Shaping a nanobody for a charged face of a bacterial CRM domain

How do you hold on to a protein surface that is covered in charges? Our target is a CRM domain-containing protein from Bacilli, and the site is a mix of helix and loop where acidic side chains and lysines surround a few small nonpolar residues. Water solvates such charges well, so a binder has to offer something in return for each one it covers.

The target sequence is: MNLTGKQKRFLRSKAHHLNPIFQIGKNGLNKEVIVQINEALEKRELIKVGLLQNTDEVAQDVADALEKEIGCNAVQVIGRVIVLFKKSNQEKYQRISTEIPRAK

We start from this nanobody of 116 residues: QVQLVESGGGLVQPRGSLRLSCAASGFTLSRYHVSWYRQAPGKEREMVSTIYKGVKLENYSDSVKGRFTISRDNAKNTVYLHMNSLKPEDTAVYYCNADRGSENPWGQGTQVTVSS

Folding the sequences together gives this model.
């Protein structure tokens, strides 16, 4: 999914005060964590995921795998924190996606 | 020149096994997600399996889970699809593709035929 630079800046601003709700540890990214991340994205649309210091996997590679597996957008990767966005399939959860600035 | 070449297909009996190869030249395959797809006559091309760059994660379609295994050998710049317990429904041309964005050419594929 192609987000514009303006849309990404909006999402980063919305995410600024969020705390990570998932931590990826020594065992790395796995199917169970991916399912939980996708379920959280369905309800919240915008979340943070952190990598613990003992993780062998690189944050950008984790972000890329999440994008491909879930179909979400990794709108920010800084250090060990990844900001993810995915439009919910349920209208009642579509808060962040309805606030995104329109493409110019 | 950038190239992906599929090989290893053939005619096999039901419940048989095959190993397909996806060999890359002109680029380093381990820097990309690599997927196997298949296309049977009259059907759309469907994803079979993906191996992800940089993480220890693989994905399989429901139709092949438990029967197929994707793997890679970075020294040979090659990704494999190990197919076991083959069924007539697995008959198709199999393609590999590296997720290089707009540089995602399809090769000719390799034919797998499972006799009944």

No experimental measurements enter here, so every structure and every effect on binding is a computational prediction. Residues are numbered sequentially along each chain, without an antibody numbering scheme.

On the target, Lys31, Ile34, Asp61, Val62, Asp64, Ala65, Lys68 and Glu69 lie in helices, while Lys26 through Asn30, and Glu57, lie in loops. The starting nanobody meets this surface mostly through CDR2, with His33 of CDR1 and Asp99 of CDR3 alongside. All mutations are in the nanobody. Each candidate is made from, and compared with, the best design so far, which we call the template.

1. We begin with Y52D, in CDR2, and predicted binding is greatly reduced. In the template, Tyr52 lies against the target's Ala65, Lys68 and Glu69, and hydrogen bonds to Glu69. With aspartate, no reliable bound arrangement emerges. The likely reason is that a broad ring gives way to a short acid, which covers little of the helix and brings negative charge near Glu69.

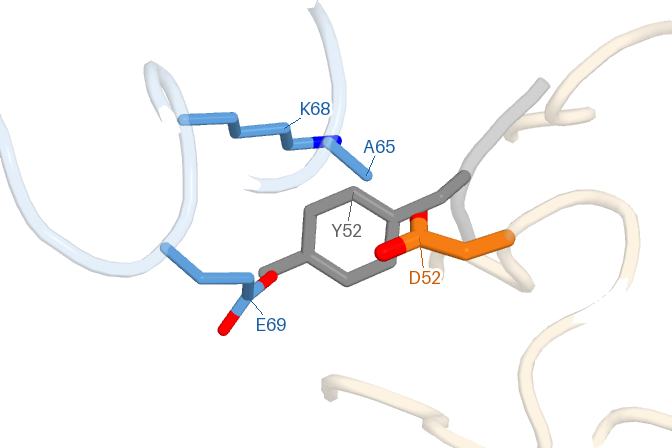
Y52D beside the target's Ala65, Lys68 and Glu69, with the old side chain in gray, the new one in orange and target residues in blue. Throughout, dashed lines are the polar contacts of just the one model drawn; the text goes by what most predictions agree on, which may be fewer bonds.

2. K53G, one position along, comes out behind in the prediction. The binder's Lys53 forms salt bridges with the target's Asp61 and Asp64, which sit about a helical turn apart, and also rests against Asp64. The glycine variant cannot be placed on the target with confidence. Losing the charge pairing is a plausible cause, though glycine may also loosen the loop.

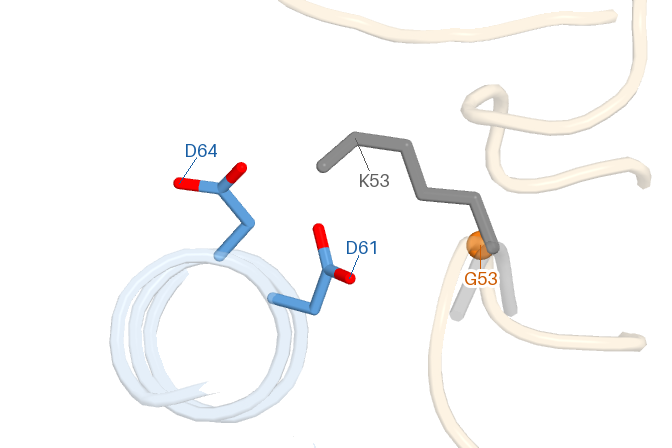
K53G with the target's Asp61 and Asp64.

3. With V55I, also in CDR2, predicted binding is improved. Valine touches the target's Glu57, Asp61 and Val62. Isoleucine keeps these neighbours and reaches Leu29 and Ala65 as well, although the binder's Leu57 slips away from Ile34. The extra carbon seems to fill more of a nonpolar patch between loop and helix. This candidate becomes the template.

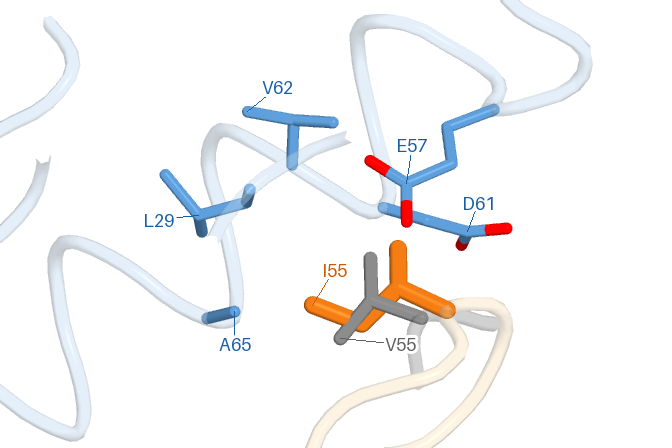
V55I among the target's Leu29, Glu57, Asp61, Val62 and Ala65.

4. Next is L57Y, further along CDR2, and it comes out ahead in the prediction. Leucine contacts the target's Leu29 and Asn30, and tyrosine extends that to Lys31 and Ile34. A large ring can lie along both a nonpolar side chain and the carbon stem of a lysine, which may explain the gain. Elsewhere, the binder's Thr50 meets Lys68 and its Lys56 hydrogen bonds to the backbone of Lys26, while Lys53 no longer rests on Asp64 and Ile55 leaves Leu29. We carry Tyr57 forward along with Ile55.

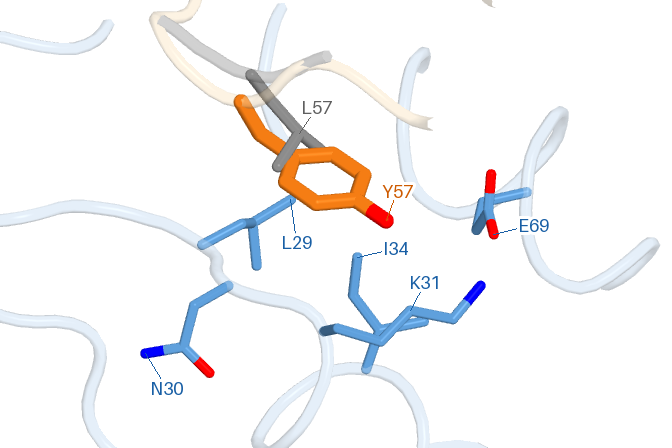
L57Y with the target's Leu29, Asn30, Lys31, Ile34 and Glu69.

5. The pair K53Q+Y57Q falls far behind in the prediction, and leaves us without a dependable model of the complex. Neutral glutamine cannot reproduce the salt bridges from Lys53 to the target's Asp61 and Asp64, and it lacks the flat face that Tyr57 presents to Leu29, Asn30, Lys31 and Ile34. Either loss could matter, and we cannot divide the blame.

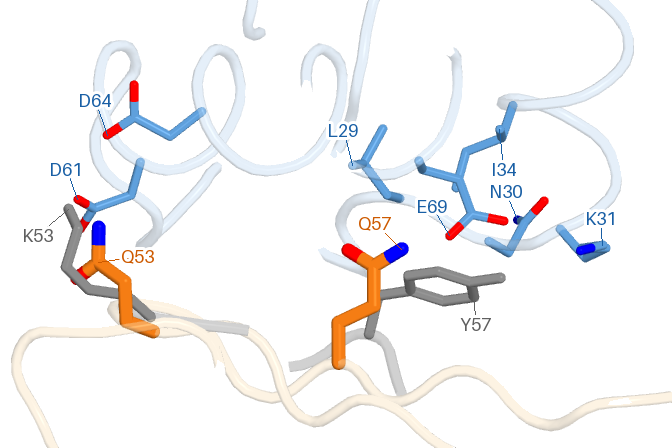
K53Q+Y57Q laid onto the template's pose, with the target's Leu29, Asn30, Lys31, Ile34, Asp61, Asp64 and Glu69.

6. Moving to CDR3, D99R reduces predicted binding. Asp99 only grazes the target's Lys68 in this template, but arginine puts a positive charge close to that lysine. The binder's Tyr57 gains a hydrogen bond to Glu69, while His33 loses Lys68, Ile55 loses Ala65, and the salt bridge from Lys53 to Asp64 disappears. Repulsion probably unsettles the fit along the helix.

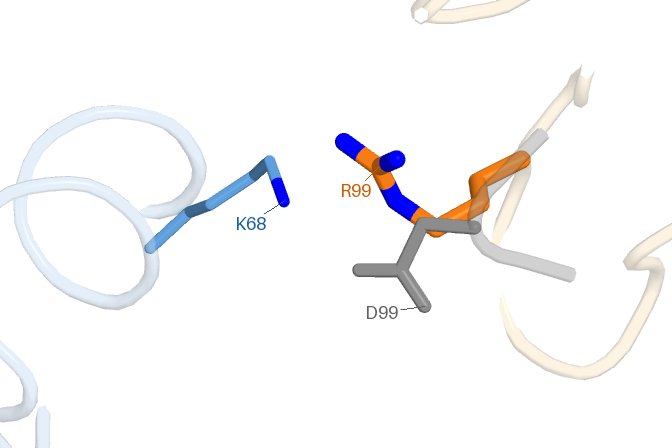
D99R next to the target's Lys68.

7. I55V returns to valine, and predicted binding is essentially unchanged. Both side chains touch the target's Glu57, Asp61, Val62 and Ala65. The binder does lose the contact from Thr50 to Lys68 and the hydrogen bonds from Lys56 to Lys26 and from Asn59 to Lys31, at no evident cost. Isoleucine's earlier advantage appears to depend on context, fading once Tyr57 is present. The template keeps Ile55.

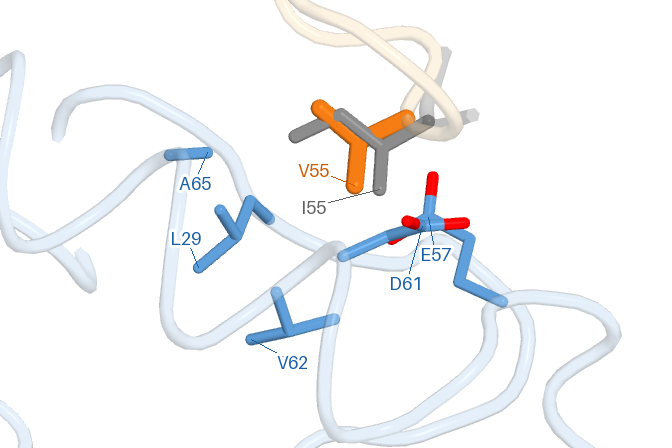
I55V with the target's Leu29, Glu57, Asp61, Val62 and Ala65.

8. For Y57T, predicted binding is sharply reduced. Threonine still touches the target's Leu29 and hydrogen bonds to its backbone, but gives up Asn30, Lys31 and Ile34. The binder's Ile55 also loses Ala65, and Asn59 loses its hydrogen bond to Lys31, although framework residue Asp62 now pairs with that lysine. The new polar contacts apparently cannot replace the surface that the ring covers.

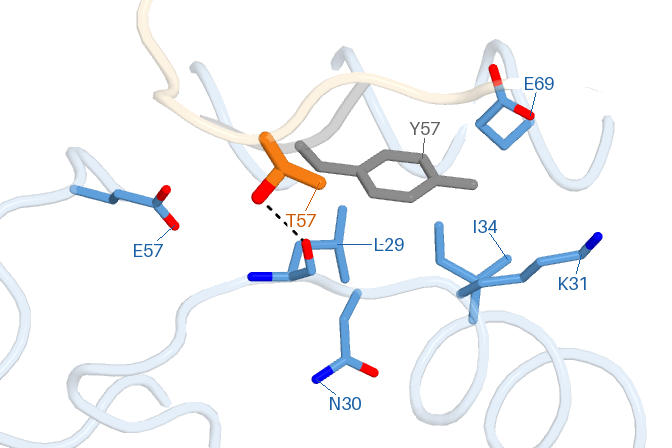
Y57T with the target's Leu29, Asn30, Lys31, Ile34, Glu57 and Glu69.

9. T50W, at the start of CDR2, comes out behind in the prediction. Threonine sits against the target's Lys68, whereas tryptophan hydrogen bonds to Glu69. Around it, the binder's His33 loses Asp64, Ile55 loses Ala65, and Lys56 loses its bond to the Lys26 backbone, while framework Lys65 approaches the like-charged Lys31 of the target. These scattered changes suggest that the bulky ring shifts the whole nanobody.

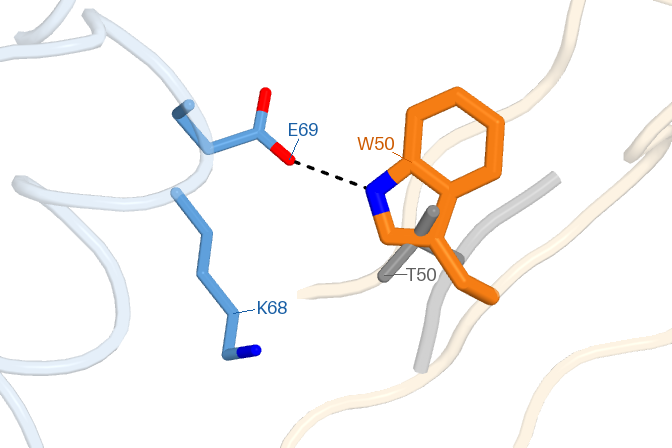
T50W beside the target's Lys68 and Glu69.

10. Y52E lands far behind in the prediction, with no convincing placement on the target. Tyrosine's packing on the target's Ala65 and Lys68 and its hydrogen bond to Glu69 are traded for a flexible acid. Glutamate reaches further than aspartate, yet it too greatly reduces predicted binding. We can infer that an acid is a poor match beside Glu69, even with Lys68 nearby.

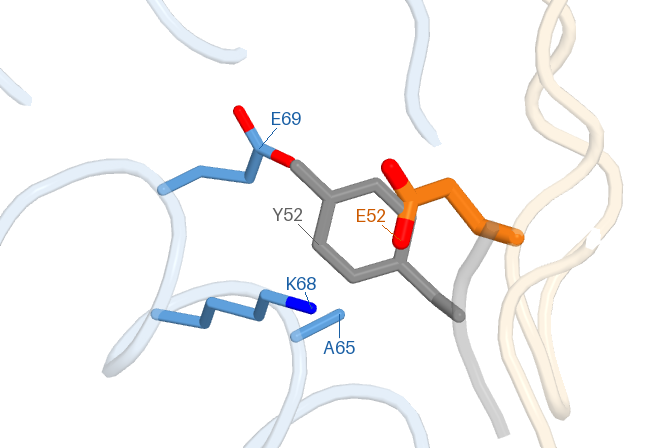
Y52E with the target's Ala65, Lys68 and Glu69.

11. When we make Y57L+E103F, predicted binding is reduced. Leucine retains only the target's Asn30, letting go of Leu29, Lys31 and Ile34. The binder's Thr50 and Lys56 lose their contacts with Lys68 and Lys26, while Lys53 settles back against Asp64. Position 103, in CDR3, has no lasting contact with the target as either residue. The missing ring is the likelier cause, in line with candidate 4, though an effect of Phe103 cannot be excluded.

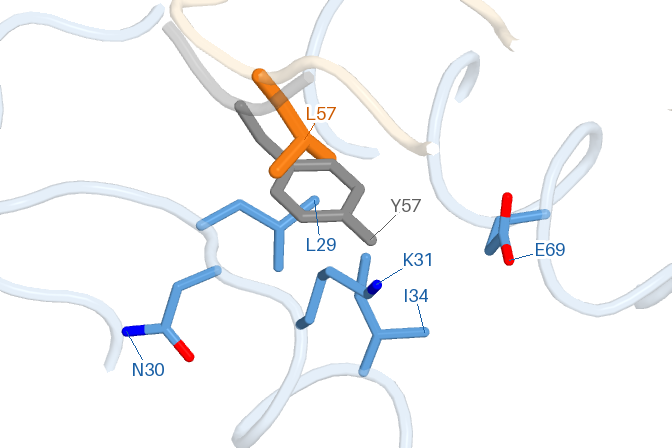
The Y57L mutation with the target's Leu29, Asn30, Lys31, Ile34 and Glu69.

12. Y52F+E58I, both in CDR2, comes out ahead in the prediction. Phenylalanine gives up tyrosine's hydrogen bond to the target's Glu69 but packs against Ala65, Lys68 and Glu69. Position 58 makes no steady contact before or after. Elsewhere, the binder's Lys56 meets Asn27, and the target's Lys31 gains a hydrogen bond from the backbone of framework Tyr60 and a salt bridge with framework Asp62. The hydroxyl at 52 thus looks dispensable, but we cannot say which mutation brings the gain. Both go into the template.

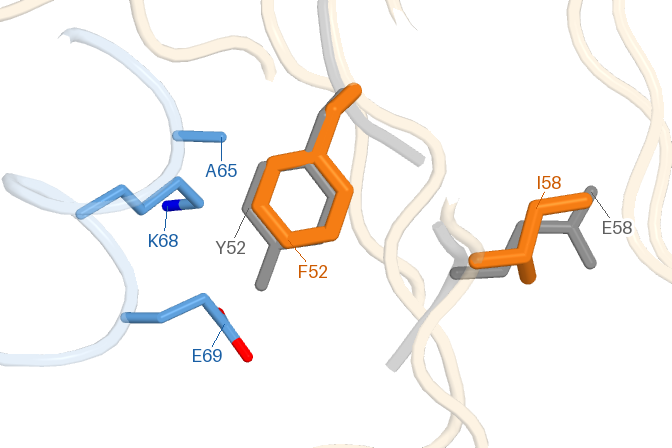
Y52F+E58I, shown with the target's Ala65, Lys68 and Glu69.

13. F52H leaves predicted binding about unchanged. Histidine lies against the same target residues, Ala65, Lys68 and Glu69, and restores a hydrogen bond to Glu69, while the binder's Asp62 loses its salt bridge with Lys31. A smaller, more polar ring seems to serve about as well. Phe52 stays in the template.

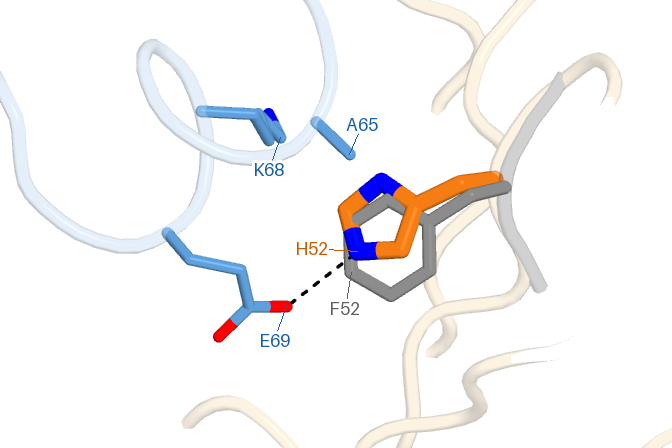
F52H with the target's Ala65, Lys68 and Glu69.

14. Under K53G+I55N, predicted binding is heavily reduced, and the bound geometry becomes uncertain. Glycine removes the salt bridges to the target's Asp61 and Asp64. Asparagine puts a polar amide where isoleucine lies against Glu57, Asp61, Val62 and Ala65. K53G alone already reduces predicted binding in an earlier template, so asparagine may add to the damage, but its share is not isolated.

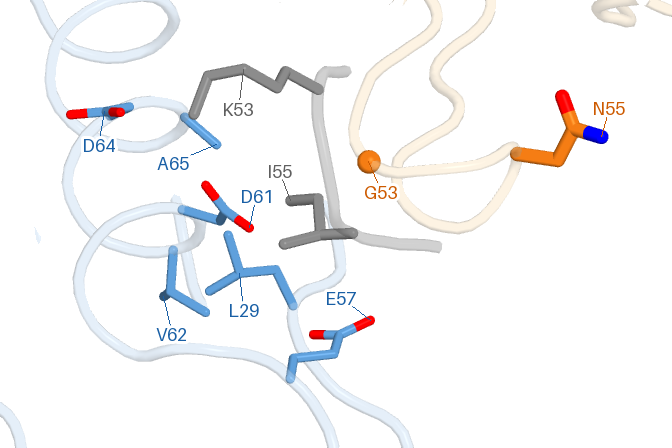
K53G+I55N laid onto the template's pose, with the target's Leu29, Glu57, Asp61, Val62, Asp64 and Ala65.

15. F52M comes out behind in the prediction. Methionine touches the target's Ala65, Lys68 and Glu69 just as phenylalanine does, and the binder even gains packing from Lys53 to Asp64 and a hydrogen bond from Tyr57 to Glu69. The contacts do not explain this result. Since tyrosine, phenylalanine and histidine are all accommodated, a flat, rigid ring may suit this spot better than a flexible chain.

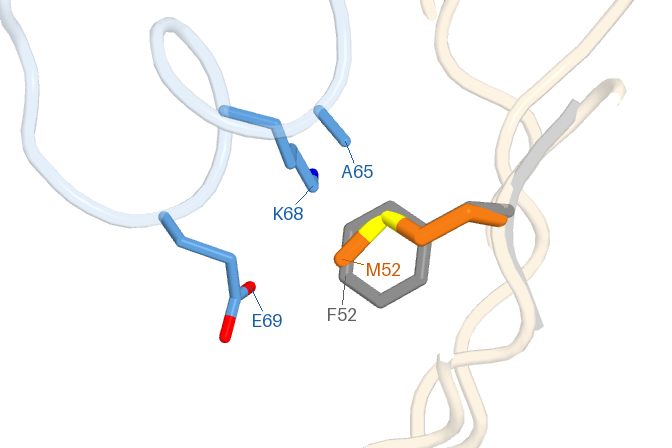
F52M beside the target's Ala65, Lys68 and Glu69.

16. S35R+Y57A puts the design far behind in the prediction, and no trustworthy complex is found. Ser35, in CDR1, only brushes the target's Lys68, so arginine there could bring both crowding and like charge. Alanine at 57 removes the ring that covers Leu29, Asn30, Lys31 and Ile34. That fits the other substitutions of Tyr57, though the two effects cannot be separated here.

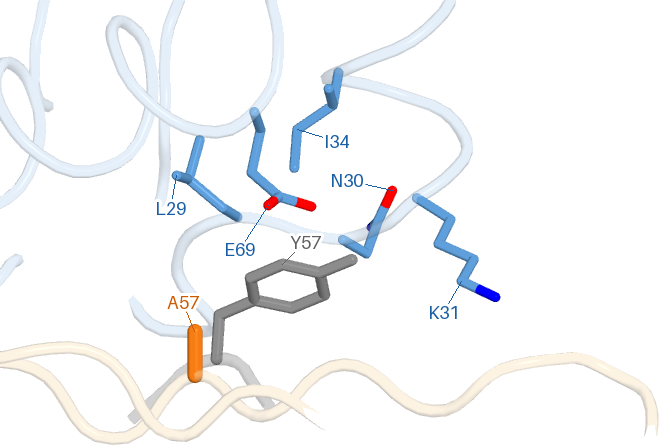
The Y57A mutation laid onto the template's pose, with the target's Leu29, Asn30, Lys31, Ile34 and Glu69.

The best design overall is candidate 12, which carries Y52F+V55I+L57Y+E58I relative to the start. Its predicted binding is greatly improved over the starting nanobody, and its interface is modelled with confidence.

Its sequence is: QVQLVESGGGLVQPRGSLRLSCAASGFTLSRYHVSWYRQAPGKEREMVSTIFKGIKYINYSDSVKGRFTISRDNAKNTVYLHMNSLKPEDTAVYYCNADRGSENPWGQGTQVTVSS

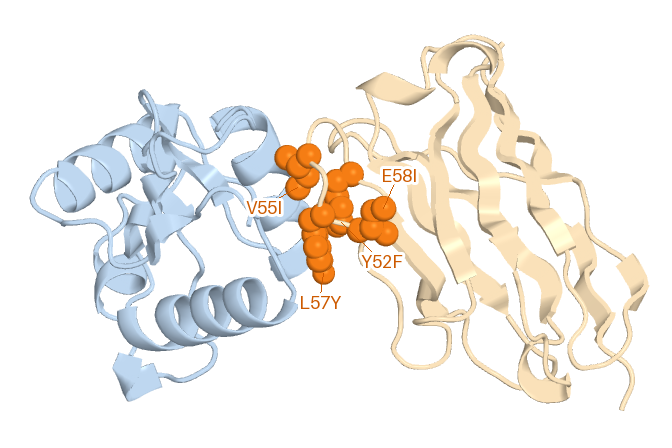
The whole final complex, with the target in pale blue, the binder in pale orange and the side chains that differ from the start as orange spheres.

So what does this target want from a binder? The predictions favor an interface carried by CDR2. At binder position 52 they favor a ring against the target's Ala65, Lys68 and Glu69, with a hydrogen bond optional. At 53 they favor lysine, pairing with Asp61 and Asp64. At 55 they favor a branched nonpolar side chain by Val62 and Ala65, with valine matching isoleucine once Tyr57 is present. At 57 they favor tyrosine, spread across Leu29, Asn30, Lys31 and Ile34.

Around this core, the final model has the binder's His33 against Asp64 and Lys68, and Asp99 paired with Lys68. Its Lys56 engages the target's Lys26, Asn27 and Glu57, its Asn59 bonds to Lys31 and Glu69, and its Tyr60 backbone and Asp62 also hold Lys31. Ile58 is retained without a demonstrated role of its own.

The predictions argue against acids or methionine at 52, removing the lysine at 53, shrinking the side chain at 57, tryptophan at 50, and arginine at 99 facing the target's Lys68. On this charged surface, they favor broad packing supported by well-matched charges, and an added hydrogen bond does not make up for losing either.